Interviewer: How does the starting design, a 77-residue minibinder, sit on its target, a pyridoxamine 5'-phosphate oxidase N-terminal domain-containing protein from Labilibaculum?

The target sequence: MKDLIKLLSQHRDLALATVNDQGSPKVRIFQILQLTEQDLYFATAKNKEVYLQLKENPKVEMVSWHDKISIRVAGTAFFDVSDKIQVEIFGEGQSLEEIYQSVDNPNLVFFRVKMEWAELYDLNSNPPHREFFDGADAKSDL

The starting binder: NPEVERLERQLDKAQRRFTLIFQFLQEPIDPSGKSEQDAKTEAKFESLAPIVMRQVFAVERKLRRARRRARRASGQQ

Here is the predicted structure of the unmutated complex.
């Protein structure tokens, strides 16, 4: 888990997949704005298709591919980000403040993805390094 | 090399800013429910994108040159 979090903090861009109300897969790029061992934090807007899709079906899967390192994460989206975390993210995202002007802008939306499982596959080592993180195993992590 | 490390941090910051702008340009909802405020917000992101993209390219060029200088300084035998 600590290696996964370190790698995600070093490369924060992932393709994030959702399902629309017709059952079709949809995918776009999302940047992790803050993270813990349990949660990945994102921002979006109410005028984006992904917001409607997550409100209908909060299940997501994400993948990044960078430097011959593959990270896949599956989880559930929640629209319950605390005010403290919203302010932290807003103050670090210079483009967000420039555009929305206030963390309380009614069109700006924050969400977290609770990680249910993840897969790390690193081709830079010989042999290749693979790790799998299950939500049950993460609970045993001290 | 301190110059290379500084430019690597600069590039990372510029790339993060660019990617966040790009994220917010993707998949706007059909304008049937769109407000005039949404259109103004979208235009702000559109105007920022080329500015930040130029910053990324500028730092990339500086980093390429700095890395080349560092290799010549260490690789000349």
């Amino acid at each position: 888990m600590k290696d996964l979090i370190k790698l995600l903090s070093q490369h924060r861009d992932l393709a994030l997949a959702t399902v629309n109300d017709q059952g079709s897969p949809k995918v776009r790029i999302f940047q992790i704005l803050q993270l813990t061992e349990q949660d990945l934090y994102f921002a979006t807007a109410k005028n984006k298709e992904v917001y409607l899709q997550l409100k209908e079906n909060p299940k997501v899967e994400m993948v990044s591919w960078h430097d011959k390192i593959s990270i896949r994460v599956a989880g559930t989206a929640f629209f319950d980000v605390s005010d403290k975390i919203q302010v932290e993210i807003f103050g670090e995202g210079q483009s967000l403040e420039e555009i929305y002007q206030s963390v309380d802008n009614p069109n700006l939306v924050f969400f977290r993805v609770k990680m249910e499982w993840a897969e790390l596959y690193d081709l830079n080592s010989n042999p290749p390094h693979r790790e799998f993180f299950d939500g049950a195993d993460a609970k045993s992590d001290l | 090399n301190p110059e290379v490390e500084r430019l690597e941090r600069q590039l990372d910051k510029a790339q993060r800013r660019f990617t966040l702008i790009f994220q917010f340009l993707q998949e706007p909802i059909d304008p049937s429910g769109k407000s005039e405020q949404d259109a103004k917000t979208e235009a702000k992101f559109e105007s920022l994108a080329p500015i930040v993209m130029r910053q990324v390219f500028a730092v990339e060029r500086k980093l390429r040159r700095a890395r080349r200088r560092a290799r010549r300084a260490s690789g000349q035998q």

Designer: It uses two helices and the loop between them. The first helix lies against the target's strand at Arg28 to Gln31 and reaches its helical patch at Ser95 to Tyr100. The loop runs along target Asn47 to Glu49, and the second helix rests on target Ile99 and Tyr100. These structures and every effect on binding come from a prediction model's assessment of the interface, with nothing measured.

Interviewer: With that design as the baseline, what does the binder mutation Gln23Leu do?

Designer: Gln23, in the first helix, lies against target Phe30 and hydrogen-bonds to the backbone of target Gln31 and Ala43. Leucine is predicted to weaken binding. It touches target Ile29 and Phe30, but its side chain cannot form hydrogen bonds, which probably leaves those backbone groups without a partner.

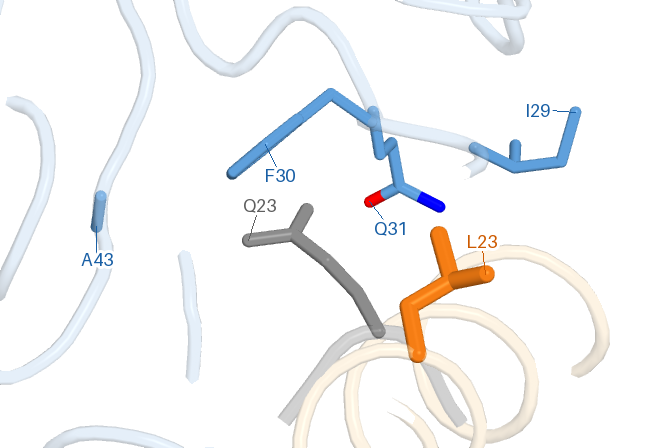
Gln23Leu, with the old side chain in gray, the new one in orange, and target Ile29, Phe30, Gln31 and Ala43 in blue. Each close-up shows one of several predicted models, with close polar atoms joined by dashes; some don't hold up in repeat predictions, and the text doesn't count them.

Interviewer: What about Glu27Trp, in the loop?

Designer: Glu27 forms a salt bridge with target Arg28 and pairs its backbone with that of target Glu49. The mutation is expected to hurt. Tryptophan loses both interactions, though it reaches the backbone of target Val27, and binder Phe24 slips off target Ala43 and Thr44. The bulky ring may disturb how this segment sits.

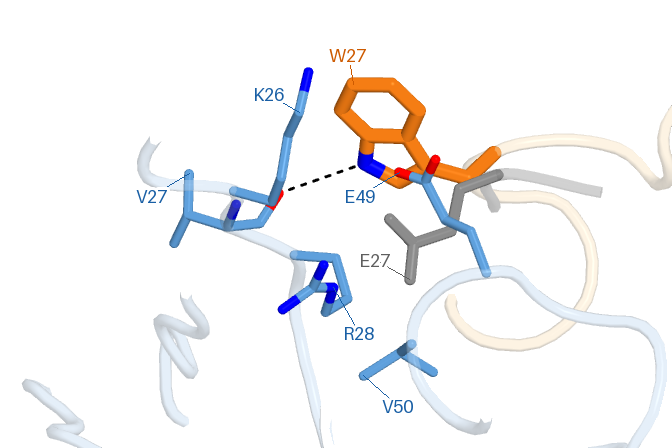
Glu27Trp beside target Val27, Arg28, Glu49 and Val50.

Interviewer: How does Arg16Tyr+Glu42Gln fare?

Designer: Arg16, in the first helix, sits near the like-charged target Arg12, while Glu42, in the second, has a salt bridge to target Lys48. Predicted binding is about the same. Tyrosine settles against target Arg12, Asp13 and Gln31 and adds hydrogen bonds to the target's backbone, while glutamine only grazes Lys48. A gain and a loss may cancel.

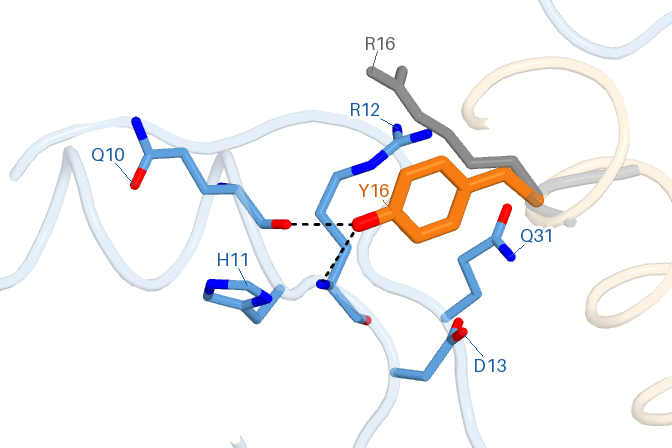
Arg16Tyr near target Gln10, Arg12, Asp13 and Gln31.

Interviewer: And Phe24Tyr?

Designer: Phe24, late in the first helix, nestles among target Ala43, Thr44, Leu96, Tyr100 and Leu108. Tyrosine is predicted to strengthen binding, and this becomes the baseline. Its ring lies against target Lys48 and Ile99 instead, while binder Arg16 and Thr19 gain contact with target Gln31. The hydroxyl may favor a more exposed ring position that seats the helix better.

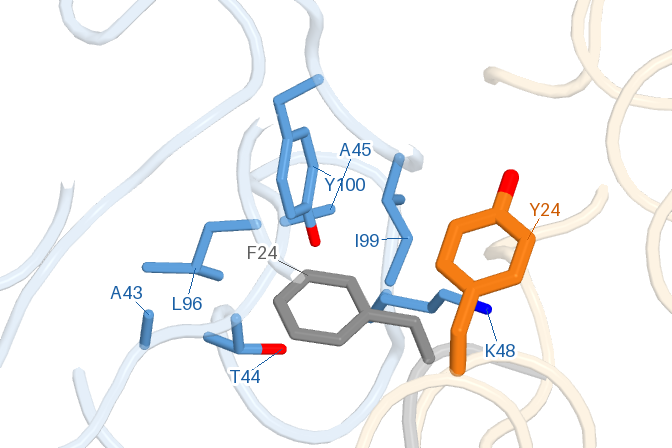
Phe24Tyr among target Ala43, Thr44, Lys48, Leu96, Ile99 and Tyr100.

Interviewer: What happens with Gly33Leu+Phe45Leu?

Designer: Gly33, in the loop, has no lasting contact, and Phe45, in the second helix, now rests on target Glu98 and Ile99. The pair is predicted to improve binding, so both join Tyr24 in the baseline. Binder Leu33 reaches target Asn47, and Leu45 keeps the contact with target Ile99. Extra loop packing or an easier fit for the smaller side chain could be responsible, but this step cannot separate them.

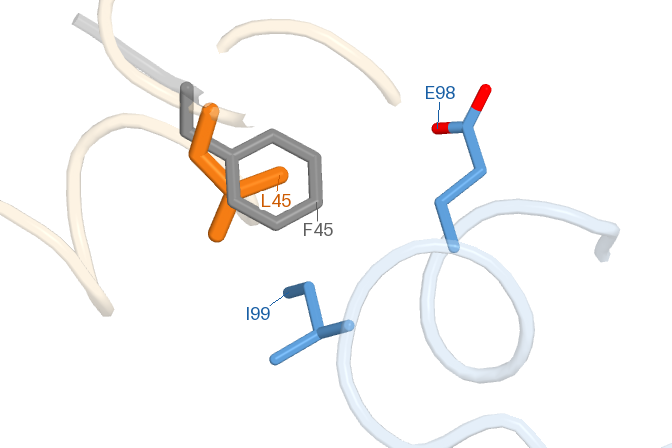
Phe45Leu beside target Glu98 and Ile99.

Interviewer: How does Asp30Ser compare with that baseline?

Designer: Asp30, in the loop, touches target Leu52 and shares a backbone hydrogen bond with target Asn47. The two designs are level by the score. Serine gives up the Leu52 contact but retains the backbone bond, suggesting that the aspartate side chain adds little.

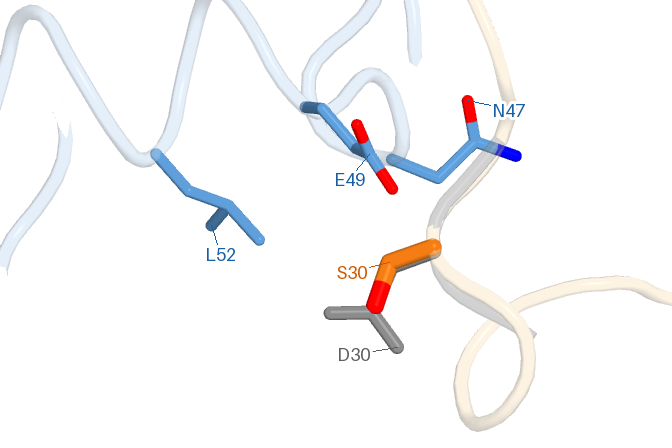
Asp30Ser with target Asn47, Glu49 and Leu52.

Interviewer: What of Tyr24Phe+Pro28Ile?

Designer: In this baseline Tyr24 contacts target Lys48, Ile99 and Tyr100, and the loop's Pro28 lies against target Glu49, their backbones hydrogen-bonded. Predicted binding is far weaker. Phenylalanine returns toward target Ala43 and Thr44, while isoleucine loses Glu49 and merely brushes target Lys48. Undoing a favorable mutation and loosening the loop probably both contribute.

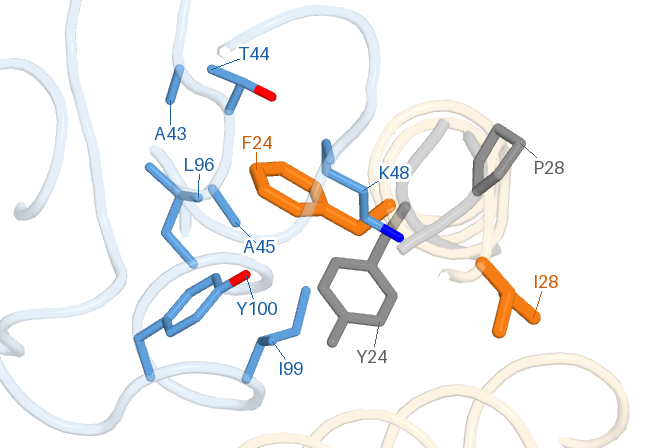
Tyr24Phe+Pro28Ile with target Ala43, Thr44, Lys48, Leu96, Ile99 and Tyr100.

Interviewer: And Pro28Ala alone?

Designer: This replaces the same proline against target Glu49, and the result is inferior by the score. Alanine keeps both the packing and the backbone bond, so its own contacts don't explain the loss. The neighboring binder Glu27 rearranges, however, which suggests that proline's ring holds the loop in a useful shape.

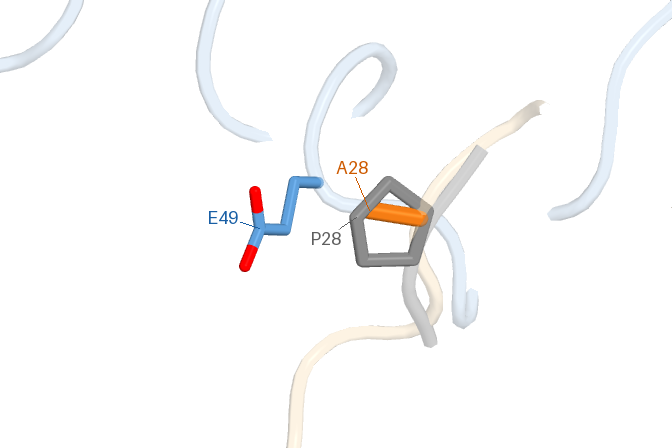
Pro28Ala next to target Glu49.

Interviewer: What does Glu27Asp+Asp38Glu do?

Designer: Glu27 has its salt bridge to target Arg28, touches target Lys48 and bonds to the backbone of target Val50. Asp38, in the second helix, hydrogen-bonds to target Asn47. Together the mutations are predicted to impair binding. Glu38 adds a bond to target Asn107, but Asp27 loses Arg28 and Val50, and binder Pro28 and Asp30 lose their backbone bonds to the target. The loop seems to be displaced, though either mutation could cause that.

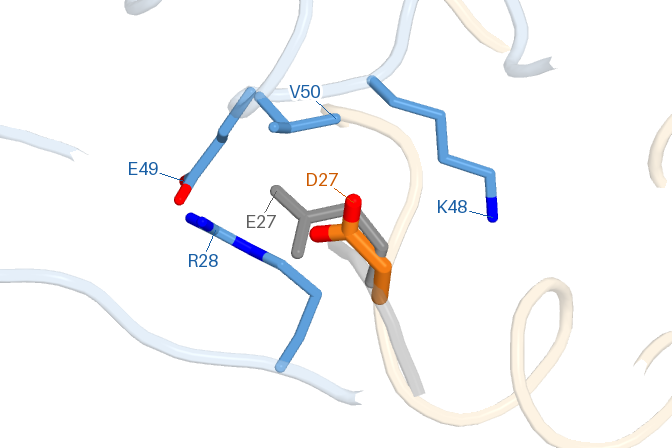
Glu27Asp near target Arg28, Lys48, Glu49 and Val50.

Interviewer: How about Glu27Ser?

Designer: It removes the carboxylate that pairs with target Arg28 and sits near the like-charged target Glu49. Predicted binding is essentially unchanged. Serine loses the salt bridge but keeps the packing and backbone hydrogen bond with target Lys48. The bridge looks dispensable, perhaps because the repulsion from Glu49 disappears with it.

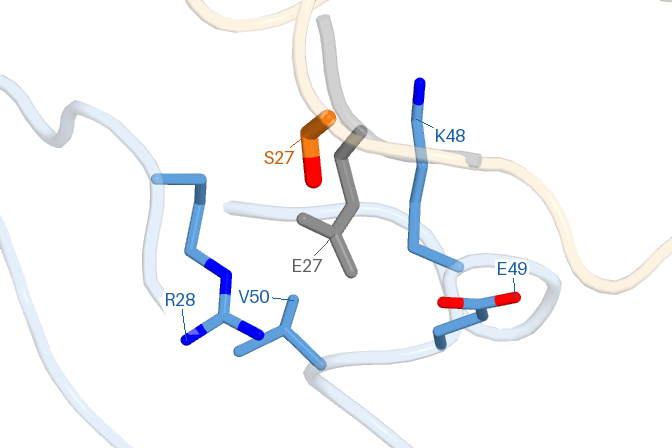
Glu27Ser near target Arg28, Lys48, Glu49 and Val50.

Interviewer: In the first helix, what comes of Arg17Met?

Designer: Arg17 makes a salt bridge with target Glu98. Methionine is expected neither to help nor to hurt. It lies against target Ser95 and Glu98, while binder Lys44 takes over the salt bridge, which may compensate.

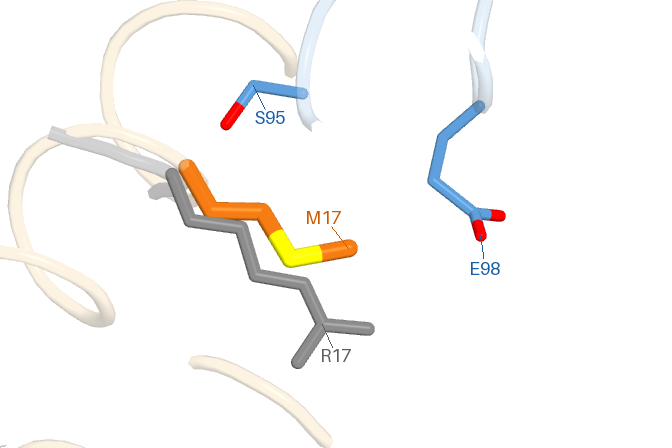
Arg17Met beside target Ser95 and Glu98.

Interviewer: And Gln15Asn?

Designer: Gln15, in the same helix, only skims target Gln31. This step ties with the baseline by the score. Asparagine is just as peripheral, so shortening the side chain probably has little to disrupt.

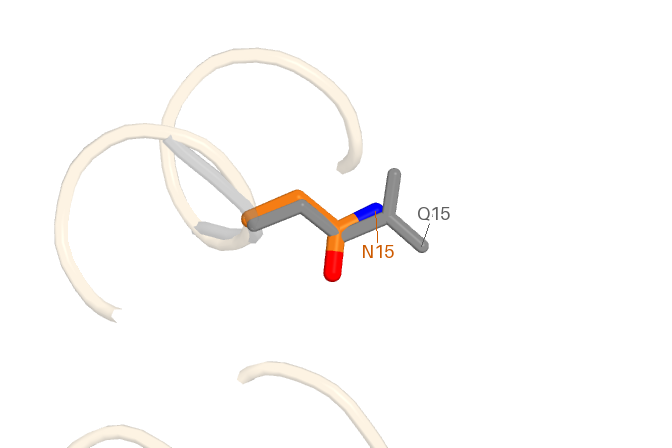
Gln15Asn, with no target residue close enough to be drawn.

Interviewer: What happens with Pro28Asn?

Designer: The baseline's proline again supplies packing and a backbone bond to target Glu49. Asparagine is predicted to weaken binding. Like alanine, it preserves those contacts while binder Glu27 shifts toward target Phe30 and Thr44. Two different side chains giving the same rearrangement supports the idea that proline's rigidity matters.

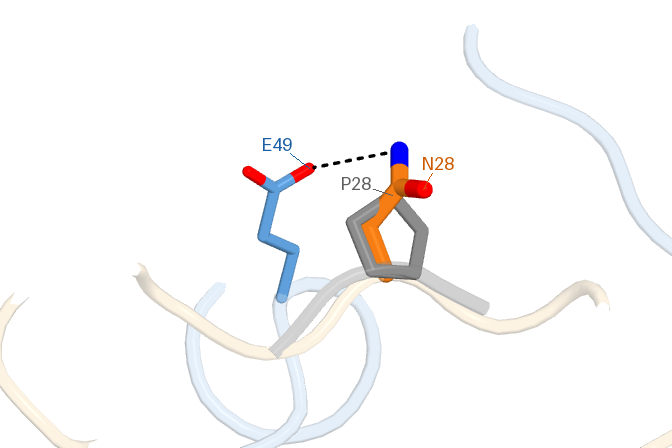
Pro28Asn next to target Glu49.

Interviewer: How does Gln23Trp+Asp30Phe fare?

Designer: Gln23 bonds to the backbone of target Gln31 and Ala43, and Asp30 meets target Asn47 and Leu52. The pair is expected to hurt a great deal. Tryptophan loses both of glutamine's hydrogen bonds and rests on target Ile29, while phenylalanine keeps the aspartate's contacts and adds target Lys48 and Glu49. Given Gln23Leu, position 23 is the likelier cause, although neither mutation is isolated.

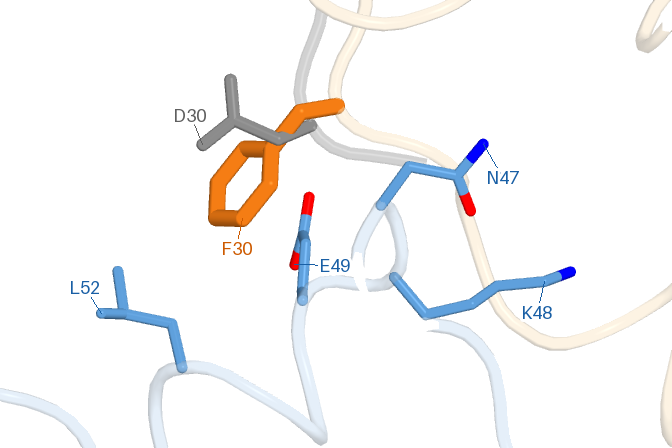
Asp30Phe among target Asn47, Lys48, Glu49 and Leu52.

Interviewer: What about Glu27Asp+Val56Ile?

Designer: Glu27 engages target Arg28, Lys48 and Val50, whereas Val56, in the second helix, has no regular partner on the target. Predicted binding holds steady. Isoleucine stays out of the interface, and here aspartate keeps all three partners, salt bridge included. The shorter acid can apparently fit, so the earlier loss may reflect Asp38Glu or that particular combination.

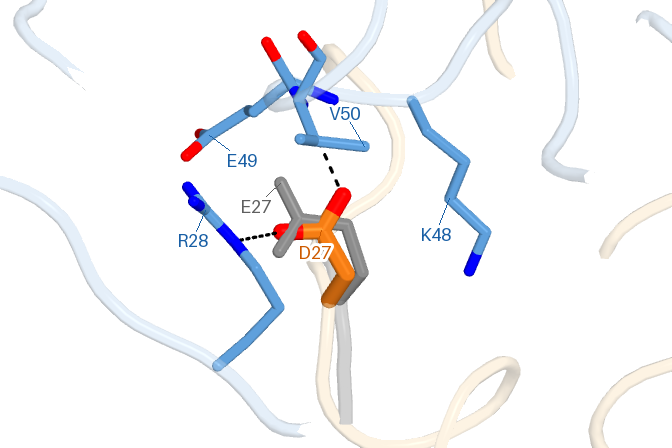
Glu27Asp with target Arg28, Lys48, Glu49 and Val50.

Interviewer: Arg16Asp reverses a charge. What follows?

Designer: Arg16 sits near target Arg12, and both touches target Gln31 and bonds to it through its own backbone. The reversal is predicted to leave binding much as it is. Aspartate keeps Gln31 and gains a salt bridge with Arg12, but it also approaches target Asp13, possibly trading one repulsion for another.

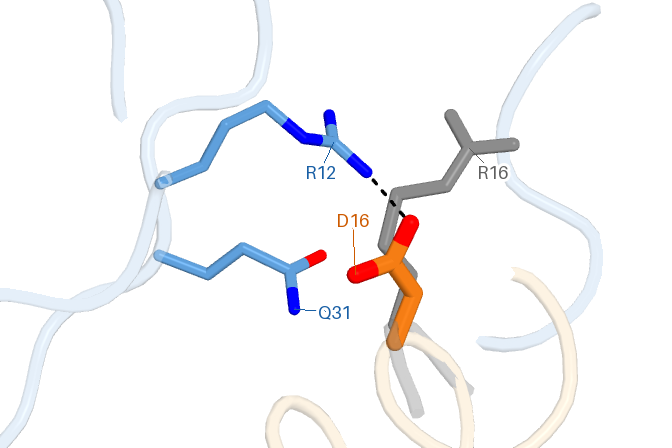
Arg16Asp beside target Arg12 and Gln31.

Interviewer: And Ile21His?

Designer: Ile21, in the first helix, has only glancing contact with target Glu98 and Ile99. Histidine is neither superior nor inferior by the score. It hydrogen-bonds to Glu98 and leans on Ile99, but those gains may only repay the cost of removing water from a polar ring.

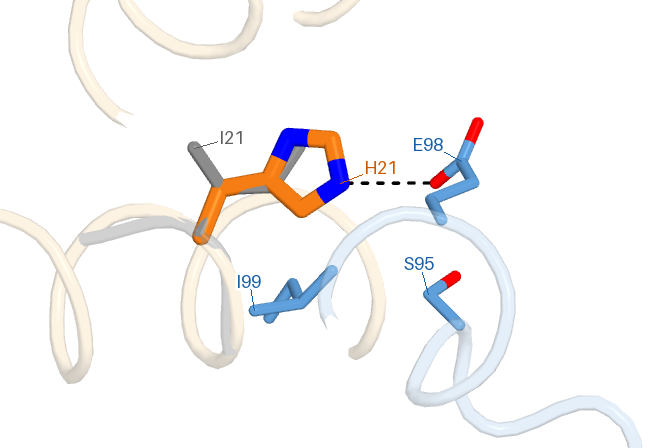
Ile21His near target Ser95, Glu98 and Ile99.

Interviewer: What does Tyr24Leu+Gln26Glu do?

Designer: Tyr24 spans target Lys48, Ile99 and Tyr100. Gln26, at the end of the first helix, touches target Arg28 and bonds to the backbone of target Ile29. This step is predicted to impair binding severely. Leucine trades the ring's packing for target Thr44, and glutamate hardly reaches either partner. Both could matter, since leucine covers less surface and a carboxylate cannot donate a hydrogen bond as an amide can.

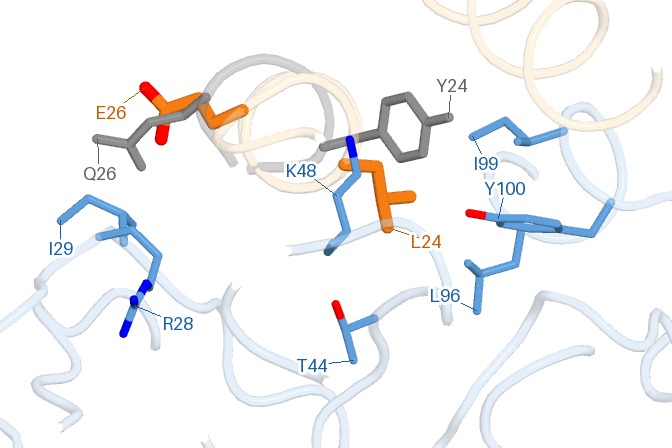
Tyr24Leu+Gln26Glu with target Arg28, Ile29, Thr44, Lys48, Ile99 and Tyr100.

Interviewer: Which design ranks highest overall?

Designer: The one carrying Phe24Tyr+Gly33Leu+Phe45Leu, with none of the other mutations retained. Its predicted binding is far stronger than the starting design's, and its interface is modelled with confidence.

Its sequence: NPEVERLERQLDKAQRRFTLIFQYLQEPIDPSLKSEQDAKTEAKLESLAPIVMRQVFAVERKLRRARRRARRASGQQ

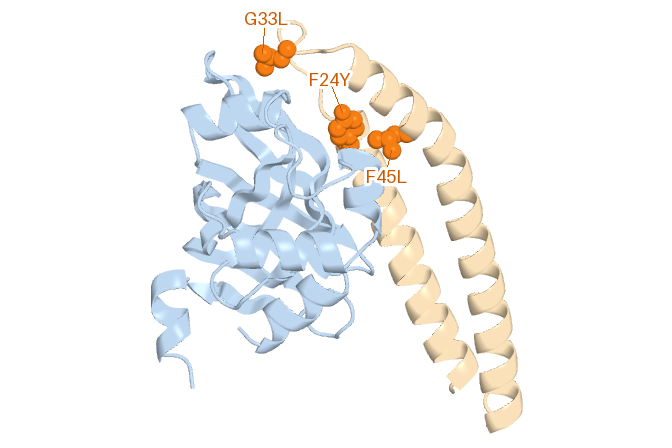
The whole final complex, with the target in pale blue, the binder in pale orange and the side chains of Phe24Tyr+Gly33Leu+Phe45Leu as orange spheres.

Interviewer: So what does this target want from a binder?

Designer: The predictions favor an interface centered on the end of the first helix and the start of the loop. That means glutamine at binder position 23 to bond with the target's backbone, tyrosine at 24 against target Lys48 and Ile99, and proline at 28, probably to shape the loop along target Glu49. Leucines at 33 and 45 are favored as a pair. Glutamine at 26 seems worth keeping, though its role is not isolated.

There is more freedom at binder positions 15, 16, 17 and 21, where the replacements bring no predicted gain even when they add contacts, and serine is tolerated at 27 or 30. The predictions argue against hydrophobic residues at 23, tryptophan at 27, replacing Pro28, and combining Glu27Asp with Asp38Glu. Overall, they appear to favor a well-seated loop and hydrogen bonds to the target's backbone over any single salt bridge.